# A nanobody against a Bordetella DUF4087 protein

The target was a DUF4087 domain-containing protein from Bordetella, possibly just one domain of it. The site consisted mostly of loops, with a little strand and helix, and mixed hydrophobic and acidic side chains.

Target sequence: MKKIAFVLLAASSLIGAPSFAQDRESRCGWIENDMPSGMTLTDKDGNWTIATMTYAADGFDEHMPEVNAQEACGCLDVEVDKASKRVTRLFGGKVIQKKVCASDPSLR

Starting nanobody: EVQLVESGGGLVQAGGSLRLFCAASGFTISDYAIAWLRQAPGKRREWVALITLEDKTRYADSVKDRFTISRDNAKNTVSLQMNSLKPEDTAIYFCGKNLDDGGILWGQGTQVTVSS

The predicted pose of the binder on its target:
Amino acid sequence: MKKIAFVLLAASSLIGAPSFAQDRESRCGWIENDMPSGMTLTDKDGNWTIATMTYAADGFDEHMPEVNAQEACGCLDVEVDKASKRVTRLFGGKVIQKKVCASDPSLR
Amino acid sequence: EVQLVESGGGLVQAGGSLRLFCAASGFTISDYAIAWLRQAPGKRREWVALITLEDKTRYADSVKDRFTISRDNAKNTVSLQMNSLKPEDTAIYFCGKNLDDGGILWGQGTQVTVSS
């Protein structure tokens, strides 16, 4: 009888490792505040869900800039999931003048 | 029958306090996220506060530090404590629960009037 030797590949410990900005990016566009139904970012690549009644990006409570209107222009420092169209992590951001988004042809 | 019924509305002087209640029937309120929304005459509906399944609370900037949302699971209710009331807080207040389709089931509302 032949013994099958299992080659154990060393598993990289990825559990609990902090993000080293591998997927972290700045995304700028229209921030729509329609809470509690949802808060979204619309940038050149699409519409991204930041929070809903039952979901929020990790770091939302700590890092989401104050949005006092239904619509703002902003840049957010995020990780996204393209399959779900969600912001998954939020590291920071700022609201900027609406003119910046209004004059950006990539947001049309 | 699944229902939310708001109560505790009324007339109050500016600077006063009021406590609203959102009573659930036909479901267990602790199984859902619960939100408060308000609508003043001639205005769009404005979100007020939210309590998640994990009891995390979030507030609109206009009411932060003045309003407090909380659960009472023994009474199957959520409440909204409103302090330092302003005339701008005058509105019909609605509570709502999340639905599986991403929608929200709202109650009938309770009127809050803040006199100056």
């Amino acid at each position: 009888m032949k013994k099958i030797a299992f080659v154990l590949l060393a598993a990289s410990s990825l559990i609990g490792a902090p993000s080293f900005a591998q997927d972290r990016e700045s995304r700028c566009g229209w921030i729509e505040n329609d809470m509690p139904s949802g808060m979204t970012l619309t940038d050149k690549d699409g519409n991204w869900t930041i929070a809903t009644m039952t979901y929020a990006a990790d770091g939302f409570d700590e890092h989401m800039p104050e949005v006092n209107a239904q619509e703002a222009c902003g840049c957010l420092d995020v990780e996204v999931d393209k399959a779900s169209k969600r912001v998954t992590r939020l590291f920071g951001g700022k609201v900027i003048q609406k003119k910046v988004c209004a004059s950006d042809p990539s947001l049309r | 029958e699944v229902q939310l019924v708001e109560s505790g509305g009324g007339l109050v002087q500016a600077g006063g306090s009021l406590r609203l209640f959102c009573a659930a029937s036909g479901f267990t309120i602790s199984d859902y996220a619960i939100a408060w929304l308000r609508q003043a005459p001639g205005k769009r509906r404005e979100w007020v506060a939210l309590i998640t399944l994990e009891d995390k609370t979030r507030y609109a900037d206009s009411v932060k530090d003045r309003f407090t949302i909380s659960r009472d699971n023994a009474k199957n209710t959520v409440s909204l404590q409103m302090n330092s009331l302003k005339p701008e807080d005058t509105a019909i207040y609605f509570c709502g629960k999340n639905l599986d389709d991403g929608g929200i089931l709202w109650g009938q509302g309770t009127q809050v009037t803040v006199s100056s």

Residues were numbered sequentially along each chain, without an antibody numbering scheme. Nothing was measured experimentally: all structures and binding effects were computed. Each trial made two replacements in the parent, the best design up to that point.

## 1. A33R and I104L

We began with the nanobody's Ala33 in CDR1 and Ile104 in CDR3. Both rested on target Met53, and Ile104 also on target Pro36. Predicted binding was much weaker, and no reliable pose emerged. Arginine may have been too bulky beside the methionine, though the leucine could also have contributed.

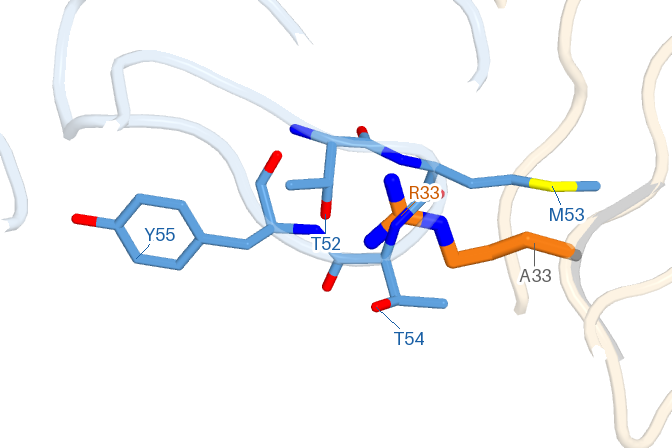
A33R overlaid on the parent's pose near target Met53 and Thr54, with the old side chain gray, the new one orange and target residues blue. The close-ups each come from a single predicted structure, whose polar contacts are dashed; the discussion ignores those that don't recur across predictions.

## 2. A35P and L50I

Ala35 in CDR1 lay against target Pro36 and Met53, while Leu50 in CDR2 met the same methionine. With these replacements, the modelled interaction got far weaker and the nanobody could not be placed with confidence. Proline removes a backbone hydrogen-bond donor, which might have disturbed the strand carrying it.

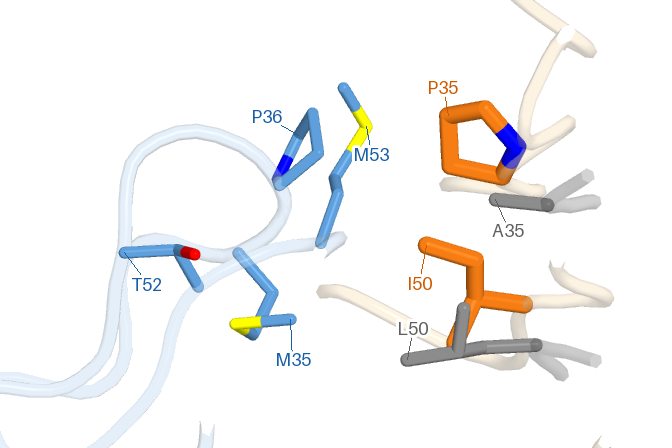
A35P and L50I near target Pro36 and Met53.

## 3. A33V and A35L

Here both alanines touching target Met53 were enlarged, including the one that also met target Pro36. The pair was expected to hurt badly. No convincing complex formed, suggesting that there was little room for extra hydrophobic bulk.

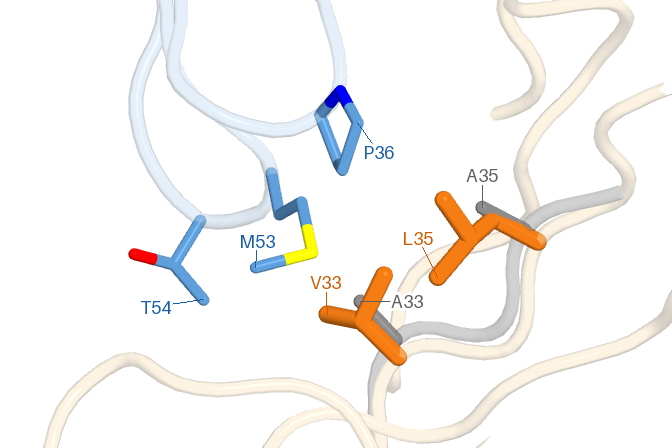
A33V and A35L beside target Pro36, Met53 and Thr54.

## 4. A33G and R58V

Ala33 contacted target Met53; Arg58, in CDR2, leaned on target Phe60 and formed a salt bridge with target Asp61. Predicted binding was much stronger, and this design became the parent.

Gly33 only grazed target Met53 and Thr54, while Val58 kept the phenylalanine contact without the salt bridge. The nanobody's Thr52 gained contacts with target Thr54 and Tyr55, and its Leu53 with Thr54. Its Asn98 let go of Thr54, and its Lys56 moved from target Asp61 to target Ala56 and Asp58. Smaller side chains may have let CDR2 settle against the target loop, but neither replacement could be credited alone.

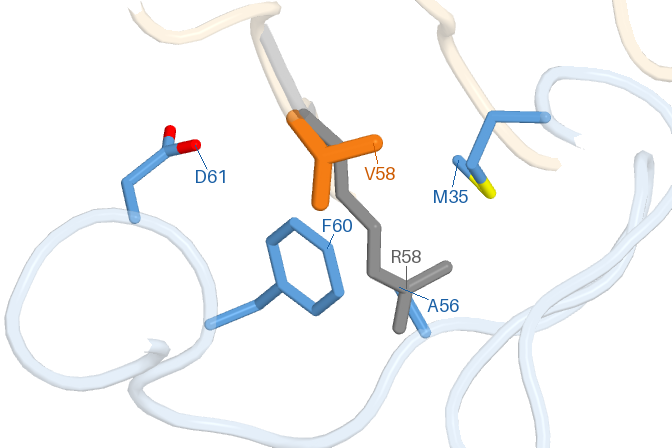
R58V near target Phe60 and Asp61, with the old binder overlaid on the new pose.

## 5. A35W and K56I

Ala35 sat against target Pro36 and Met53. Lys56, in CDR2, touched target Ala56 and paired with target Asp58. Predicted binding was sharply reduced, leaving no dependable pose. Tryptophan probably crowded a tight space, and isoleucine could not supply the salt bridge.

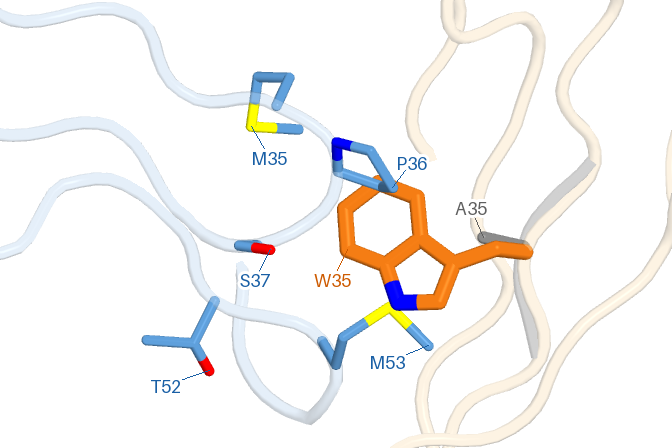
A35W overlaid on the parent's pose near target Pro36, Ser37 and Met53.

## 6. G33Y and I104V

Gly33 brushed target Met53 and Thr54, and Ile104 lay on Met53. The modelled interaction became much weaker, with the nanobody's placement uncertain. A ring at position 33 may have obstructed the target loop, while the shorter valine may have offered less packing.

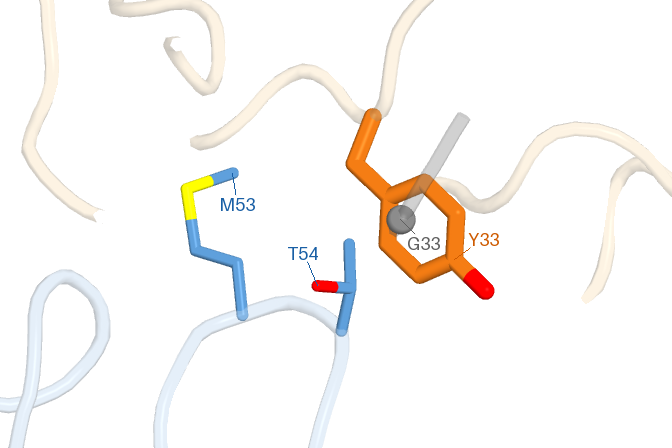
G33Y beside target Met53 and Thr54.

## 7. L50W and I51L

Of these CDR2 neighbours, Leu50 pressed on target Met53 and Ile51 scarcely reached it. Predicted binding was far weaker.

Yet Trp50 contacted target Met35, Ala51, Thr52, Met53, Ala56 and Phe60, and hydrogen-bonded to the backbone of Thr52 and Met53. Leu51 remained marginal. The contacts did not explain the loss, a reminder that touching more need not mean fitting better.

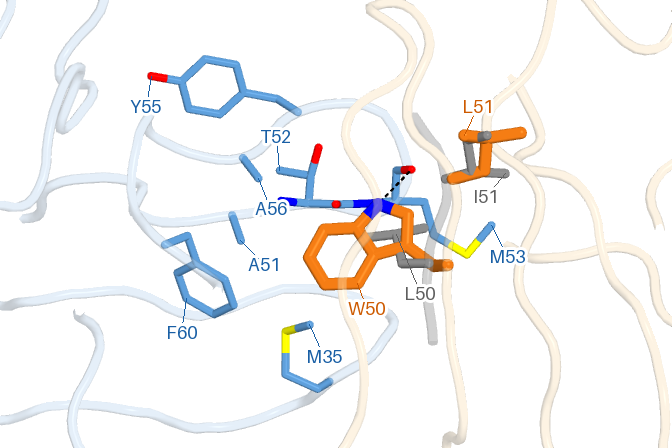
L50W and I51L near target Met35, Thr52, Met53 and Phe60.

## 8. V58R and N98D

Val58 rested on target Phe60, and Asn98 in CDR3 on target Met53. These replacements were expected to hurt considerably, and no trustworthy pose was found. Restoring arginine may have undone some of the earlier gain, while aspartate put a charge beside a hydrophobic side chain.

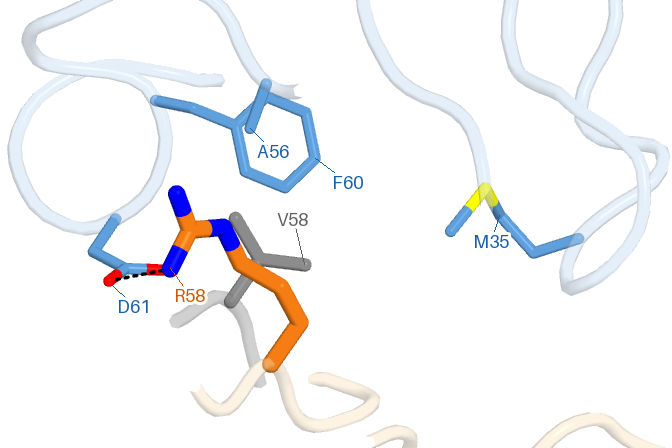
V58R near target Ala56, Phe60 and Asp61.

## 9. Y59L and G96S

Tyr59 in CDR2 made a backbone hydrogen bond to target Asp61, and Gly96 in CDR3 lightly touched target Met53. Predicted binding fell steeply.

Both contacts survived, although target Pro36 exchanged the nanobody's Trp47 for its Leu37 as a partner. That shift might have mattered, but the cause remained unclear.

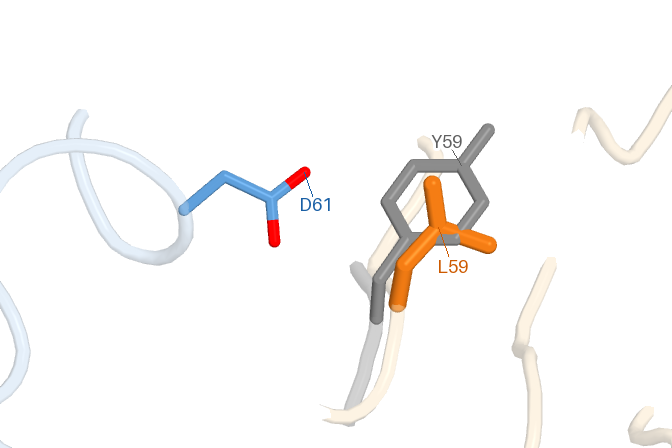
Y59L beside target Asp61.

## 10. I51S and Y59P

Ile51 was at the edge of target Met53, and Tyr59 held its backbone bond to target Asp61. The modelled interaction got weaker.

Ser51 stayed peripheral, and Pro59 touched the aspartate without that bond. The nanobody's Leu53 gained a backbone hydrogen bond with target Thr54, and its Lys64 a salt bridge with target Asp61, apparently without compensating. Since leucine had kept the bond at 59 and still fared poorly, losing the tyrosine side chain may have mattered in both trials.

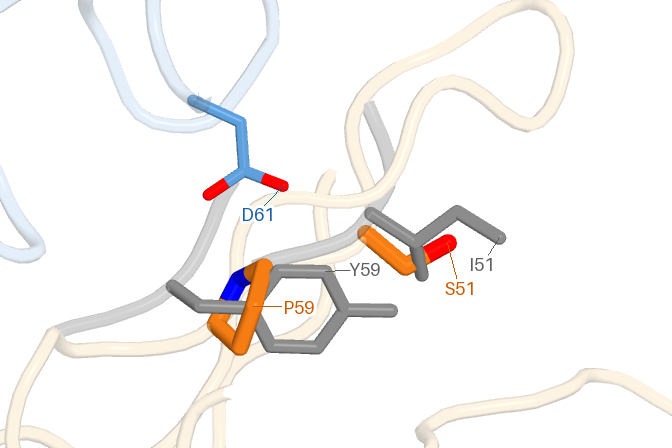
Y59P and I51S, with target Asp61.

## 11. K56P and G96R

Lys56 contacted target Ala56 and bridged to target Asp58, whereas Gly96 hardly met target Met53. Predicted binding was greatly reduced, and the model gave no secure placement. Losing the charge pair, constraining CDR2 and crowding position 96 were all plausible causes.

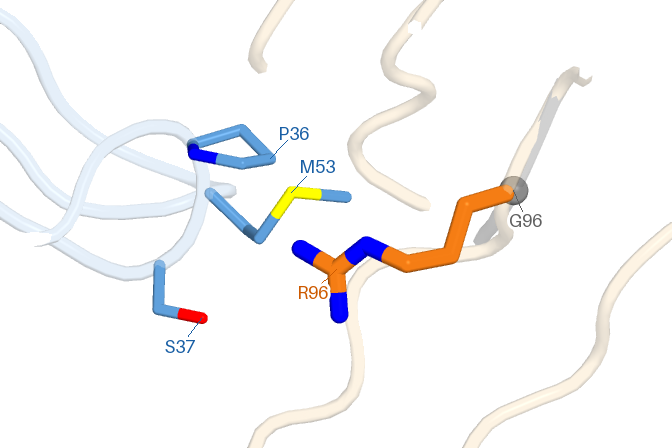
G96R overlaid on the parent's pose near target Pro36, Ser37 and Met53.

## 12. V58R and K97R

Val58 lay on target Phe60, while Lys97 in CDR3 just skimmed target Met53. The result was much weaker predicted binding.

Arg97 stayed marginal. Arg58 kept the phenylalanine contact and recovered its salt bridge with target Asp61. However, the nanobody's Lys56 lost target Ala56 and Asp58, and its Thr52 lost target Tyr55. Arginine at 58 may therefore have competed with the parent's CDR2 arrangement.

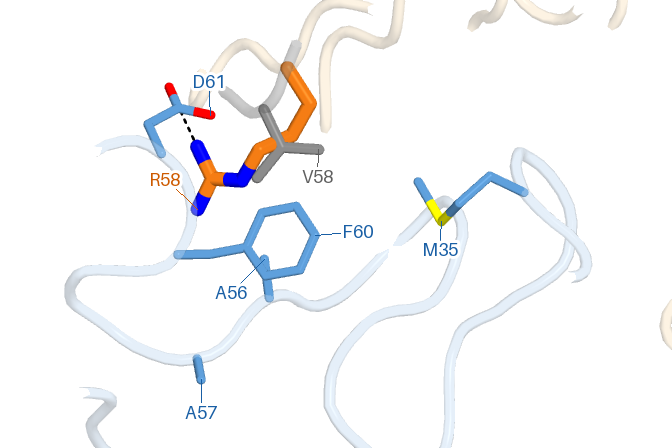
V58R near target Ala56, Phe60 and Asp61.

## 13. G33R and L53I

Gly33 lay lightly against target Met53 and Thr54, and the nanobody's Leu53, in CDR2, packed against that threonine. This combination was expected to hurt severely. Once again a large residue at 33 coincided with an unresolved pose, pointing to crowding, although the isoleucine was not tested separately.

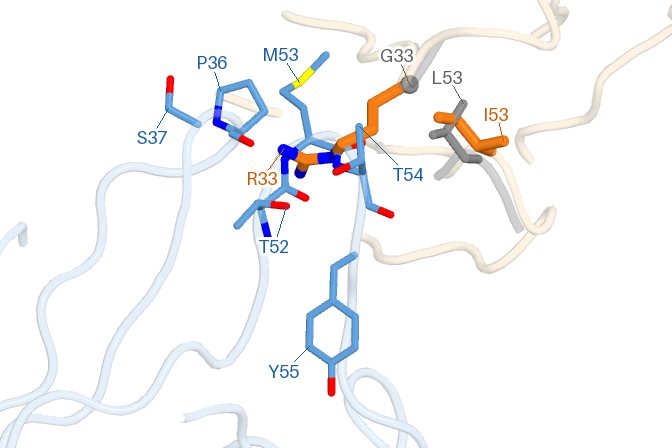
G33R and L53I overlaid on the parent's pose near target Met53, Thr54 and Tyr55.

## 14. G33P and V58H

Gly33 had only faint contact with target Met53 and Thr54, and Val58 sat on target Phe60. The modelled interaction weakened drastically, with no credible pose. Proline may have added unwelcome bulk and rigidity, and polar histidine may have suited the phenylalanine less well than valine.

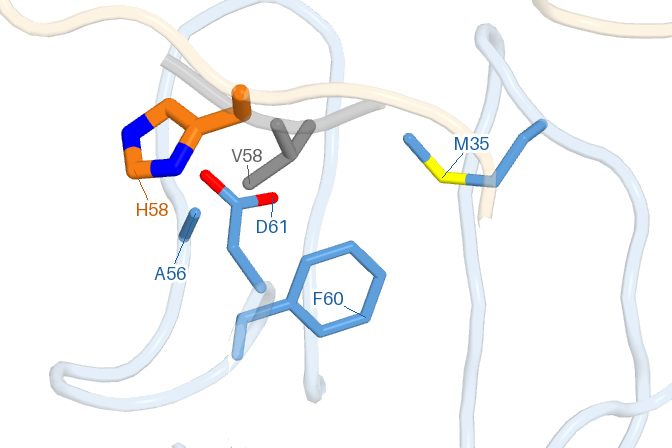
V58H near target Met35, Phe60 and Asp61.

## 15. A35P and V58M

Ala35 touched target Pro36 and Met53, and Val58 touched target Phe60. Predicted binding was much reduced.

Pro35 kept both contacts, and Met58 reached target Met35 and Ala56 as well as Phe60. The nanobody's framework Trp106, however, lost target Pro36. Backbone distortion by proline would fit both trials containing it, though the flexible methionine could have shared the blame.

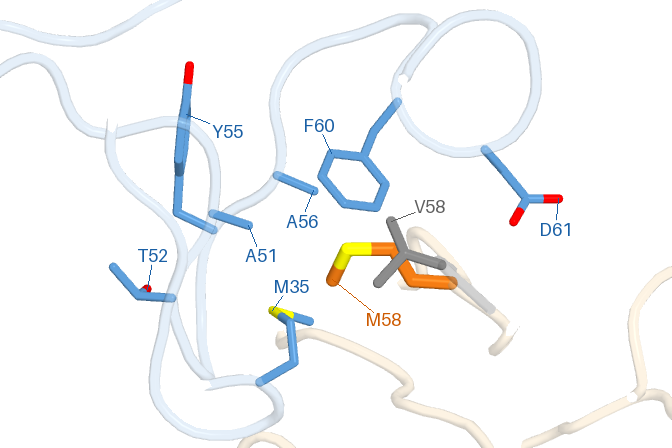
V58M near target Met35, Ala56 and Phe60.

## 16. L50I and V58I

Leu50 rested against target Met53, and Val58 against target Phe60. Predicted binding was improved, and both replacements were kept.

Ile50 now met target Pro36 as well as Met53, and Ile58 spanned target Ala56, Phe60 and Asp61. These compact, branched side chains probably filled the space more snugly, though their contributions were not separated. L50I had also appeared in trial 2, so that loss may have come from the proline or the different parent.

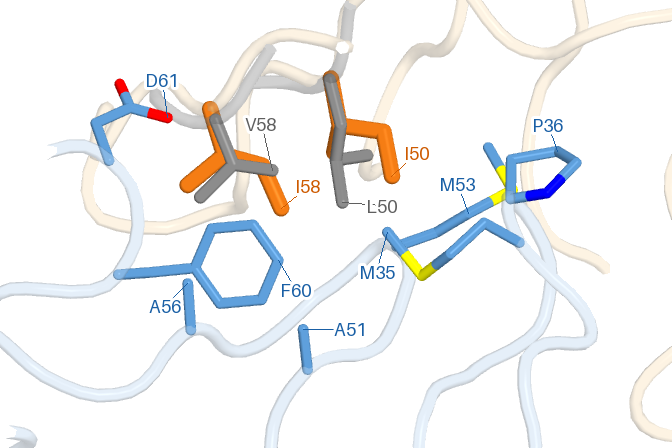
L50I and V58I near target Pro36, Met53, Ala56, Phe60 and Asp61.

## What the target wanted

The best design came from trial 16 and carried A33G, L50I and R58I relative to the start. Its predicted binding was much stronger than the starting nanobody's, and its interface was modelled with confidence.

Final nanobody: EVQLVESGGGLVQAGGSLRLFCAASGFTISDYGIAWLRQAPGKRREWVAIITLEDKTIYADSVKDRFTISRDNAKNTVSLQMNSLKPEDTAIYFCGKNLDDGGILWGQGTQVTVSS

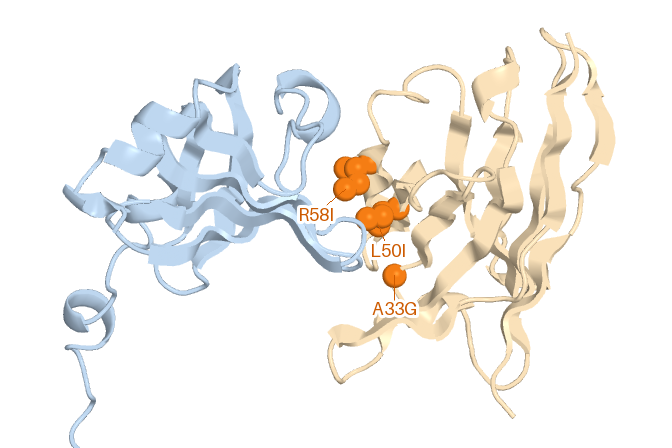
The final complex, with the target pale blue, the nanobody pale orange and side chains differing from the start shown as orange spheres.

The predictions favored a close, largely hydrophobic fit around target Met53 and Pro36, supplied by the nanobody's Ala35, Trp47, Ile50, Asn98, Ile104 and Trp106. They favored glycine at 33, with the nanobody's Thr52 and Leu53 against the target loop at Thr54 and Tyr55. Position 58 did best with a branched aliphatic side chain on target Phe60. Beside it, the favored designs kept Lys56 paired with target Asp58 and Tyr59 bonded through its backbone to target Asp61.

The predictions disfavored designs with bulk or proline at nanobody positions 33 and 35, tryptophan at 50, a return to arginine at 58, or replacements at 56, 59 and 96. Because replacements always came in pairs, these were patterns rather than isolated effects. Overall, the models favored compact side chains that fitted over larger ones that merely reached further.